# A nanobody against a Stenotrophomonas HNH nuclease domain-containing protein

The target, an HNH nuclease domain-containing protein from Stenotrophomonas: MHDGRRSRKTGCADFCHFDTRKKCEAAVLRHELTVLHLVPEELGGSNETQNKIFVPLWVAEQKRRIDLVTVLPMMRAGKLSRYEAIPVFRGSSFVPAEIAIHAQDPAGFSTTIDIW

The starting binder, a nanobody (VHH): QVQLVETGGGLVQPGGSLRLSCTASGFTFSDHYMRWVRQAPGKGLEWLSGITSSGSVKTYADSVKGRFTISRDNAKNTLYLQMNSLQPDDTAVYFCAAADNRYEGGRYYFNLDGYWGQGTQVTVSS

This is the structural model for those sequences.
């Protein structure tokens, strides 16, 4: 007799326990987290470790939409030339609490993705 | 010191082909997004093509799609533009450019107008 199947909880409170890279890497294997480029390759971002963060899958989907649907067309049209992505971490977690995105020159674009 | 040097320009007849090279030094070429841009006489800059650091994503302006091919050889620190079916309207100075990437203060930033070459002249004429 089975006592039922346990579901893994997801949400802001669960991200405080991702306090080592090994835990994050294990979560990527379980499809709870994914590795996301802060500056996506399509915008010229590198594969360096500093350009990679661990985020929930929905965060990666949202950020890629912002970057590829909004920012990239403006950069190709010459309306934006500079881009920054700023992860803000909480405690010892490797999963950022938010990502701030700023693009500028000569136009301006700013947004924040709240994660936890 | 950063340096980007374009070569391979010249005079070519309509319908002809030309291959441009851009050799980089003074920075880690394999970490940078690269692009080709041209400027026709009396005109502004026109973005033509871009390629990611790994070469995995290549993009083209509609005006050159199907005729031009961007590529890179990271072992040789060299960016290429293969230009086929050239027409008089392709006459311009062709520049390569590297994005300026830096990691500072826990942020990663990227500037498309980082480093530029001196340009190479391409002239398509009978």
């Amino acid at each position: 007799m089975h006592d039922g199947r346990r579901s893994r909880k997801t949400g802001c409170a669960d991200f405080c326990h991702f306090d080592t890279r090994k835990k994050c890497e294990a979560a990527v294997l379980r499809h709870e987290l994914t590795v996301l480029h802060l500056v996506p390759e399509e915008l010229g971002g590198s594969n360096e470790t500093q350009n990679k963060i661990f985020v929930p899958l929905w965060v990666a989907e949202q950020k890629r939409r912002i970057d590829l649907v909004t920012v990239l067309p403006m950069m190709r049209a010459g309306k934006l030339s500079r881009y920054e992505a700023i992860p803000v971490f909480r405690g010892s977690s490797f999963v950022p609490a938010e990502i701030a995105i700023h693009a500028q020159d000569p136009a301006g674009f700013s947004t924040t993705i709240d994660i936890w | 010191q950063v340096q980007l040097v374009e070569t391979g320009g010249g005079l070519v007849q309509p319908g002809g082909s030309l291959r441009l090279s851009c050799t980089a030094s003074g920075f880690t070429f394999s970490d940078h997004y690269m692009r080709w841009v041209r400027q026709a006489p009396g005109k502004g800059l026109e973005w033509l093509s871009g390629i990611t650091s790994s070469g995995s994503v290549k993009t083209y302006a509609d005006s050159v799609k199907g005729r031009f091919t961007i590529s890179r050889d990271n072992a040789k620190n060299t960016l290429y533009l293969q230009m086929n079916s050239l027409q008089p309207d392709d006459t311009a100075v062709y520049f390569c450019a590297a994005a300026d990437n830096r990691y500072e203060g826990g942020r990663y930033y990227f500037n498309l107008d980082g480093y530029w070459g001196q340009g190479t002249q391409v002239t398509v004429s009978s």

The site on the target has three parts: a loop region from Leu38 to Asn51 that mixes hydrophobic residues, glutamates and glycines, a helical patch bearing Leu72, Met75 and Arg76, and a strand from Ser81 to Pro87. Numbering is sequential along each chain and follows no antibody scheme.

Every structure and binding effect here is computed rather than measured. Each step is compared with the working design, the best so far. At first this is the starting nanobody, which cannot be placed reliably on the target.

## The binder's three CDR loops

Step 1 changes phenylalanine 110 to asparagine in CDR3. Taken on its own, this mutation is predicted to disfavor binding. A small polar amide replaces a hydrophobic ring, but neither design has a dependable pose, so no contact explains the loss.

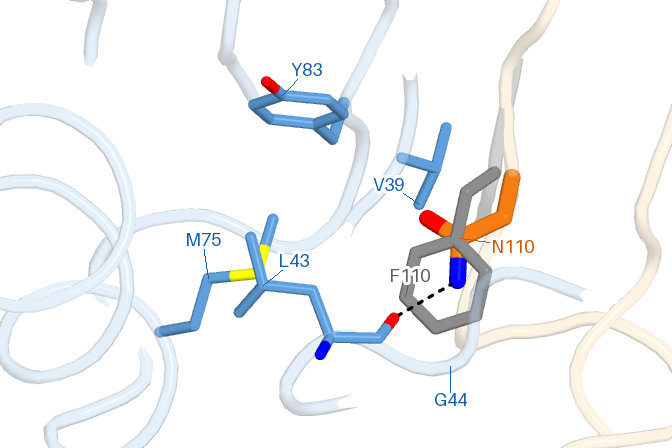
Phenylalanine 110 to asparagine, with the old side chain gray, the new one orange, and target Val39, Leu43, Gly44, Met75 and Tyr83 blue. Throughout, dashed lines are the polar contacts of just the one model drawn; the text goes by what most predictions agree on, which may be fewer bonds.

Step 2 pairs tyrosine 109 to histidine with aspartate 113 to phenylalanine in CDR3: predicted binding is down against the working design. The placement remains uncertain, and the cost cannot be assigned to either the smaller ring or the lost charge.

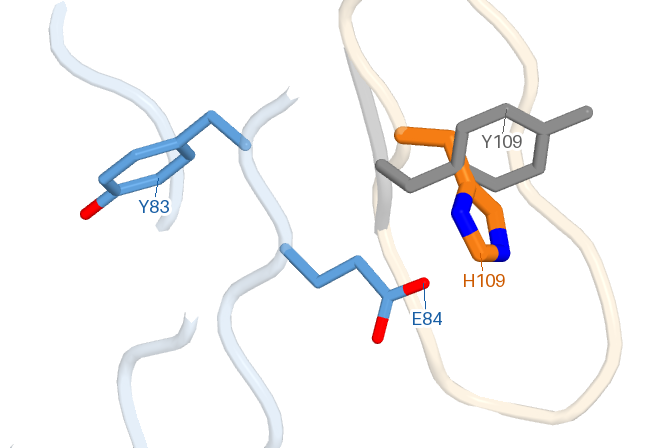
Tyrosine 109 to histidine, with target Tyr83 and Glu84.

Step 3 combines threonine 52 to serine in CDR2 with tyrosine 108 to tryptophan in CDR3. Modelled binding resembles that of the working design. This variant does take a defined pose, with Ser52 grazing target Glu41 and the broad Trp108 ring resting on target Val39, Gln50 and Asn51. These contacts bring no clear advantage, and the pair is not kept.

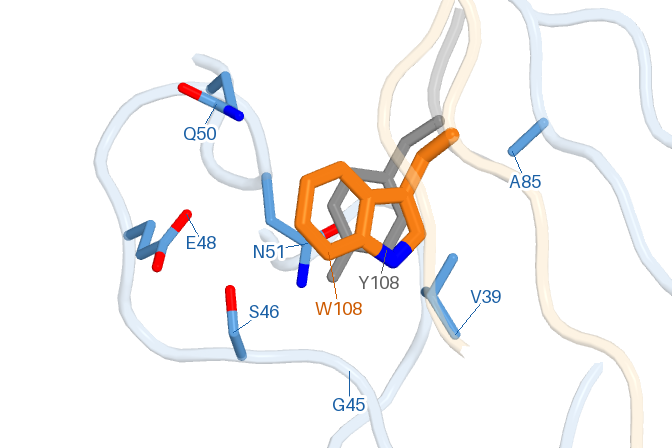
Tyrosine 108 to tryptophan, with target residues including Val39, Gln50, Asn51 and Ala85.

In step 4, the variant with tyrosine 33 to threonine in CDR1 shows reduced predicted binding. Threonine keeps a hydroxyl but lacks the ring's reach and surface. That may matter, though there is no trustworthy pose to confirm it.

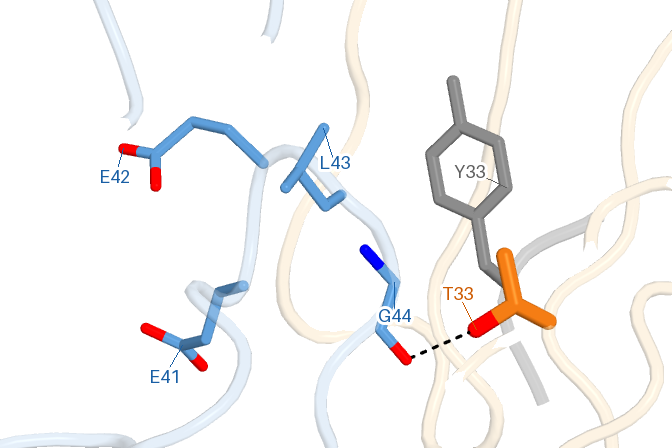
Tyrosine 33 to threonine, with target Glu41, Glu42, Leu43 and Gly44.

Step 5 takes tyrosine 103 to asparagine in CDR3. Put simply, the binder is expected to hold the target less tightly. Another aromatic surface is gone, but the uncertain pose leaves the cause open. The starting sequence remains the working design.

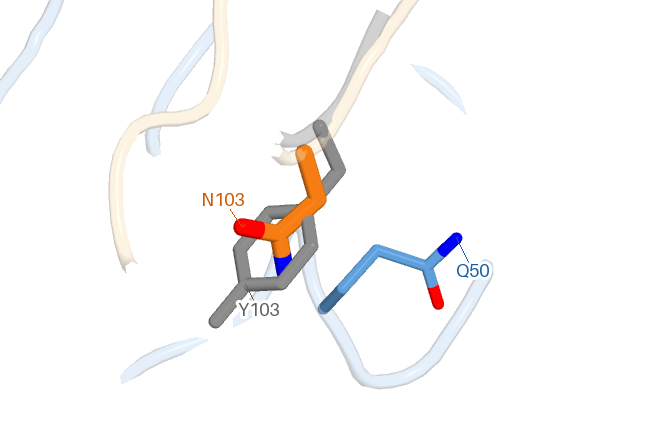
Tyrosine 103 to asparagine, with target Gln50.

## CDR3 from position 108 to 113

Step 6 changes tyrosine 108 to methionine and tyrosine 109 to arginine. Taken together, they are predicted to favor binding, and both enter the working design.

The binder now has a defined pose. Its Met108 lies against target Leu38, Val39, Gln50 and Asn51 and makes a main-chain hydrogen bond with the backbone of target Ala85. Its Arg109 leans on target Glu84 and forms a salt bridge with it. Flexible methionine may fit this partly polar surface more easily than a rigid ring, and arginine complements the acid, but this step cannot divide the credit.

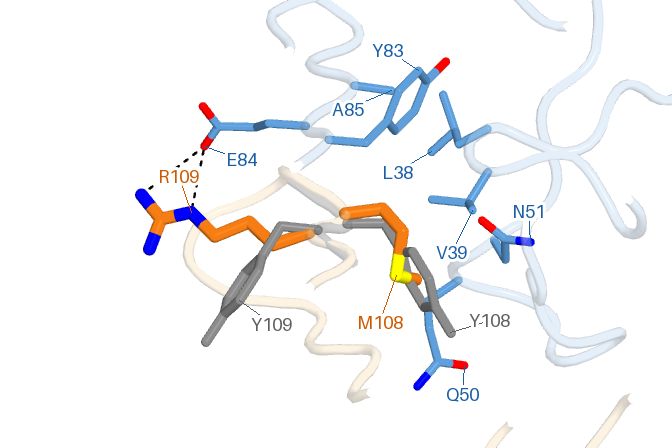
Tyrosine 108 to methionine and tyrosine 109 to arginine, with target residues including Leu38, Val39, Gln50, Asn51 and Glu84.

Step 7 brings phenylalanine 110 to leucine and aspartate 113 to tyrosine: computed binding is flat against the working design. Leu110 keeps the ring's contacts with target Val39, Leu43 and Gly44 and the backbone bond to target Tyr83, against which it now also packs. Tyr113 rests on target Ser81, where aspartate makes a hydrogen bond. Elsewhere, binder Tyr33 shifts from target Leu43 to Glu41 and Glu42, binder Asn111 leaves target Arg82, and binder Asp31 nears the like charge of target Glu48. Gains and losses may cancel, and neither mutation is retained.

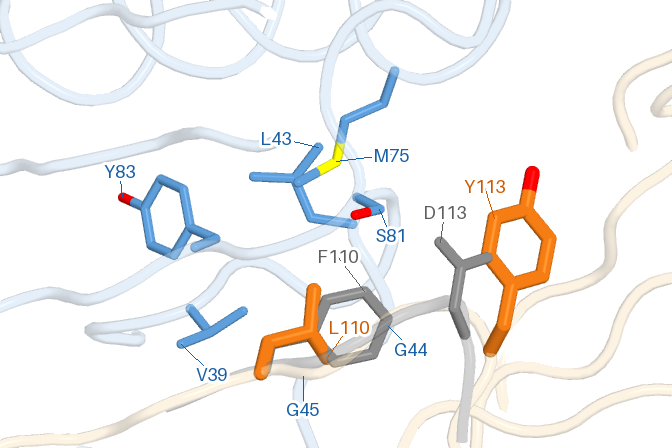
Phenylalanine 110 to leucine and aspartate 113 to tyrosine, with target residues including Val39, Leu43, Ser81 and Tyr83.

Step 8 changes phenylalanine 110 to valine. Predicted binding far surpasses that of the working design, and the mutation is carried forward.

Valine touches less of the target, keeping Val39 and the backbone bond to Tyr83 while giving up Leu43 and Gly44. Binder Met108 also loses target Leu38, and binder Asp113 its bond to target Ser81. In exchange, binder Tyr33 and Thr52 settle against target Glu42 and Glu41, respectively. A plausible reading is that a compact, β-branched hydrophobic residue favors strand pairing and lets the neighboring loops approach. Neither leucine nor asparagine offers that combination.

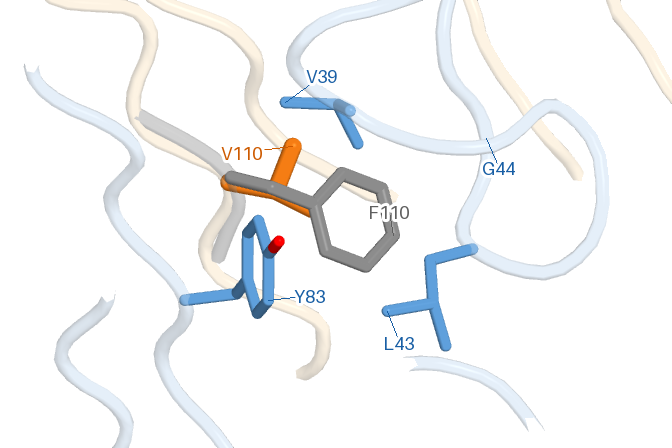
Phenylalanine 110 to valine, with target Val39, Leu43, Gly44 and Tyr83.

## CDR2 and the base of CDR3

In step 9, the variant with serine 53 to glutamine in CDR2 and glycine 114 to alanine in CDR3 shows improved predicted binding and becomes the working design. Ser53 has no lasting contact, whereas the longer glutamine reaches the backbone of target Gly44 with a hydrogen bond. Position 114 has no steady partner before or after, and the binder's framework Trp47 gains contact with target Leu72. The new bond is an attractive explanation, but alanine could also help by stiffening CDR3.

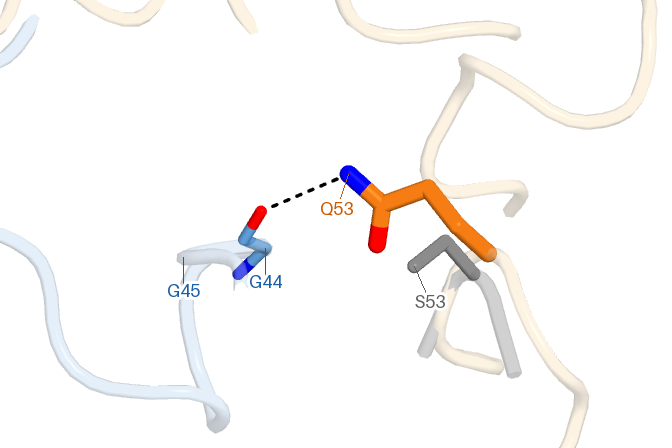
Serine 53 to glutamine, with target Gly44 and Gly45.

Step 10 takes threonine 59 to arginine in CDR2. In plain terms, the modelled binder grips less tightly. Threonine only brushes target Glu42 and Arg76. Arginine forms a salt bridge with the former but brings its positive charge near the latter, and binder Trp47 loses its hold on target Leu72 and Met75. These costs seem to outweigh the ion pair, so threonine stays.

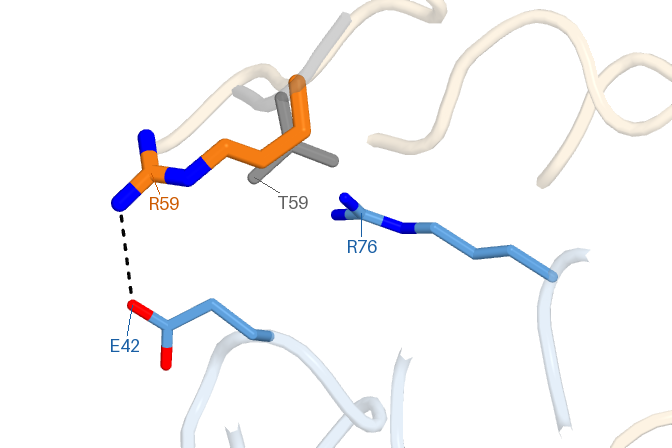
Threonine 59 to arginine, with target Glu42 and Arg76.

## CDR1 and CDR3 along the target's loop and strand

Step 11 changes tyrosine 103 to phenylalanine. On its own, this appears binding-neutral in the prediction and is not adopted. Either ring lies against target Gln50, so the hydroxyl seems dispensable. The earlier loss with asparagine suggests that the ring is the useful part.

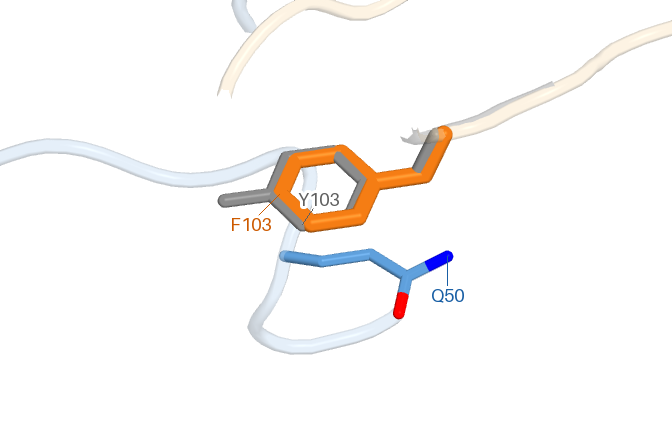
Tyrosine 103 to phenylalanine, with target Gln50.

Step 12 changes tyrosine 33 to lysine: predicted binding is sharply down against the working design. Tyr33 hydrogen-bonds to the backbone of target Glu42 and covers target Gly44, whereas the lysine variant can no longer be placed with confidence. A positive charge might seem suited to this acidic loop, but it apparently cannot replace the fit of the ring.

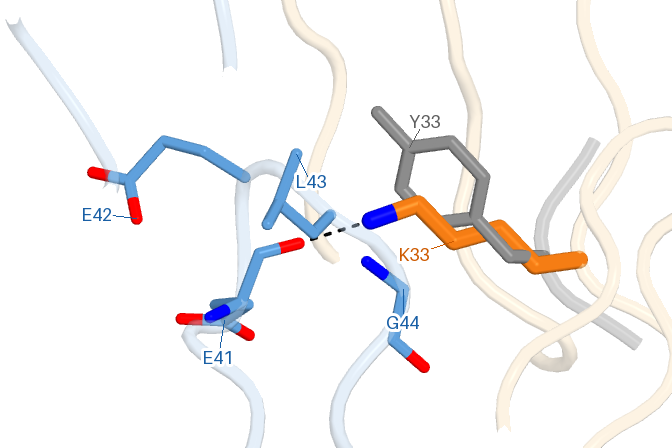
Tyrosine 33 to lysine, with target Glu41, Glu42, Leu43 and Gly44.

Step 13 changes methionine 108 to glutamine. Computed binding is much like that of the working design, which keeps methionine. Glutamine preserves the packing against target Val39 and Asn51 and the backbone bond to Ala85. It also touches target Leu38, and trades packing on target Gln50 for a hydrogen bond to its backbone. Similar length and flexibility may count for more here than polarity.

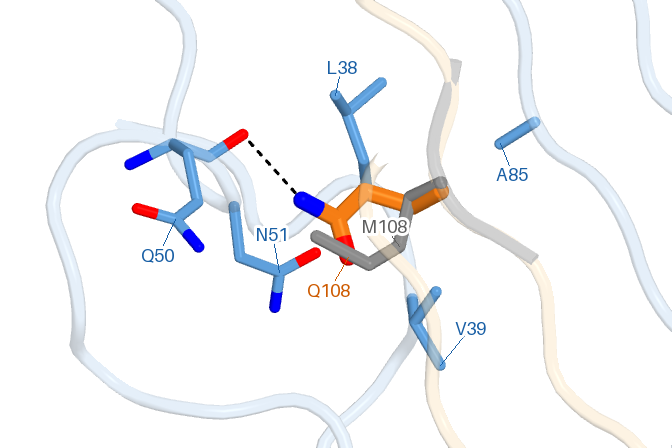
Methionine 108 to glutamine, with target Leu38, Val39, Gln50, Asn51 and Ala85.

In step 14, the tyrosine 33 to glutamine variant shows greatly reduced binding in the model. Glutamine lies against target Leu43 and Gly44, but its hydrogen bond goes to the backbone of Leu43 instead of Glu42. Binder Val110 gains packing on target Tyr83, while binder Trp47 parts from target Leu72 and Met75. With threonine and lysine also falling short, tyrosine's rigid ring and hydroxyl probably help seat the whole binder.

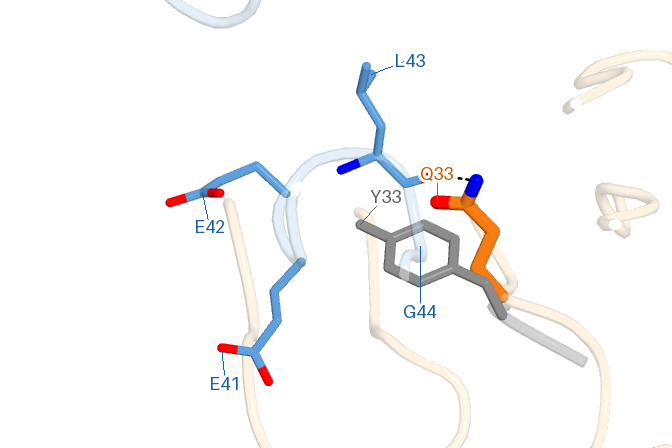
Tyrosine 33 to glutamine, with target Glu41, Glu42, Leu43 and Gly44.

Step 15 returns arginine 109 to tyrosine. Put simply, the binder is expected to stick about as before, and arginine stays. Tyrosine still lies against target Glu84, with a hydrogen bond replacing the salt bridge. The charge therefore seems optional, which hints that position 108 drives the gain in step 6, although the surrounding sequence now differs.

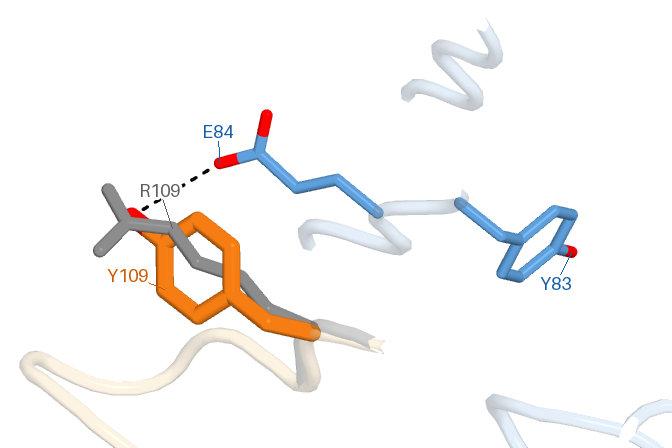
Arginine 109 to tyrosine, with target Tyr83 and Glu84.

## Around target Glu41, Glu42 and Gln50

Step 16 combines threonine 59 to glutamate with tyrosine 103 to threonine. Together they are predicted to disfavor binding, and both are dropped. Where Thr59 makes only light contact, Glu59 packs and forms a salt bridge with target Arg76 but sits near the like charge of target Glu42. Binder Trp47 again loses target Leu72 and Met75. Thr103 still touches target Gln50, though without a ring. The parallel with step 10 suggests that position 59 suits neither charge, but either mutation could be responsible.

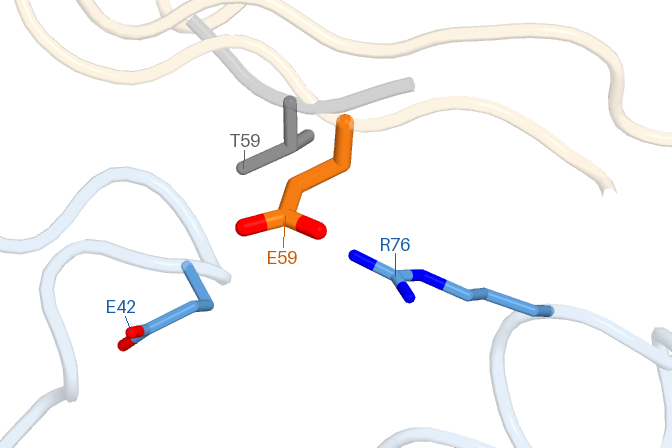
Threonine 59 to glutamate, with target Glu42 and Arg76.

Step 17 changes threonine 52 to serine alone: predicted binding is up against the working design, and the mutation is kept. Both residues merely graze target Glu41, so the direct contact does not explain the gain. Removing a methyl group may let the binder settle, since its Val57 now meets target Glu42 and its Trp47 gains a backbone hydrogen bond to target Arg76, although its Asp31 nears the like charge of target Glu48. In step 3, Trp108 or the different background may mask this benefit.

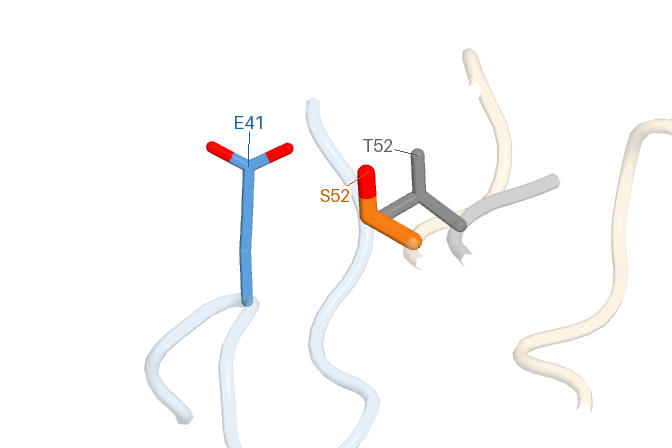
Threonine 52 to serine, with target Glu41.

## The whole interface

The best design is that of step 17, with Ser52, Gln53, Met108, Arg109, Val110 and Ala114. It is predicted to bind far better than the start.

Its sequence: QVQLVETGGGLVQPGGSLRLSCTASGFTFSDHYMRWVRQAPGKGLEWLSGISQSGSVKTYADSVKGRFTISRDNAKNTLYLQMNSLQPDDTAVYFCAAADNRYEGGRMRVNLDAYWGQGTQVTVSS

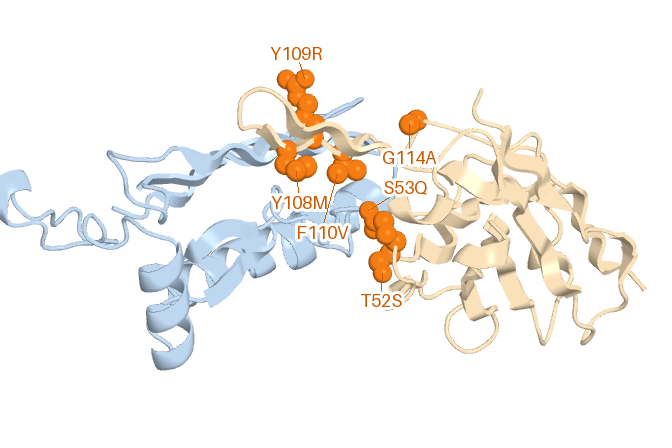
The whole final complex, with the target pale blue, the binder pale orange, and side chains that differ from the start as orange spheres.

The predictions favor a CDR3 that pairs with the target strand, joining the backbones of binder positions 108, 110 and 112 to target Ala85, Tyr83 and Ser81. Along it, they prefer a flexible, unbranched methionine or glutamine at 108, an arginine or tyrosine at 109 to engage target Glu84, and above all a compact valine at 110.

Against the target's loop, they favor tyrosine at binder position 33, an aromatic ring at 103 and a small serine at 52. Glutamine at 53 reaches the loop's backbone, though its benefit is seen only alongside Ala114. Toward the helical patch, they favor a small, neutral threonine at 59, with framework Trp47 resting on target Leu72, Met75 and Arg76.

They argue against replacing binder Tyr33, putting asparagine at 103 or 110, and placing a long charged side chain at 59, where a salt bridge to one target residue brings a like charge close to the other.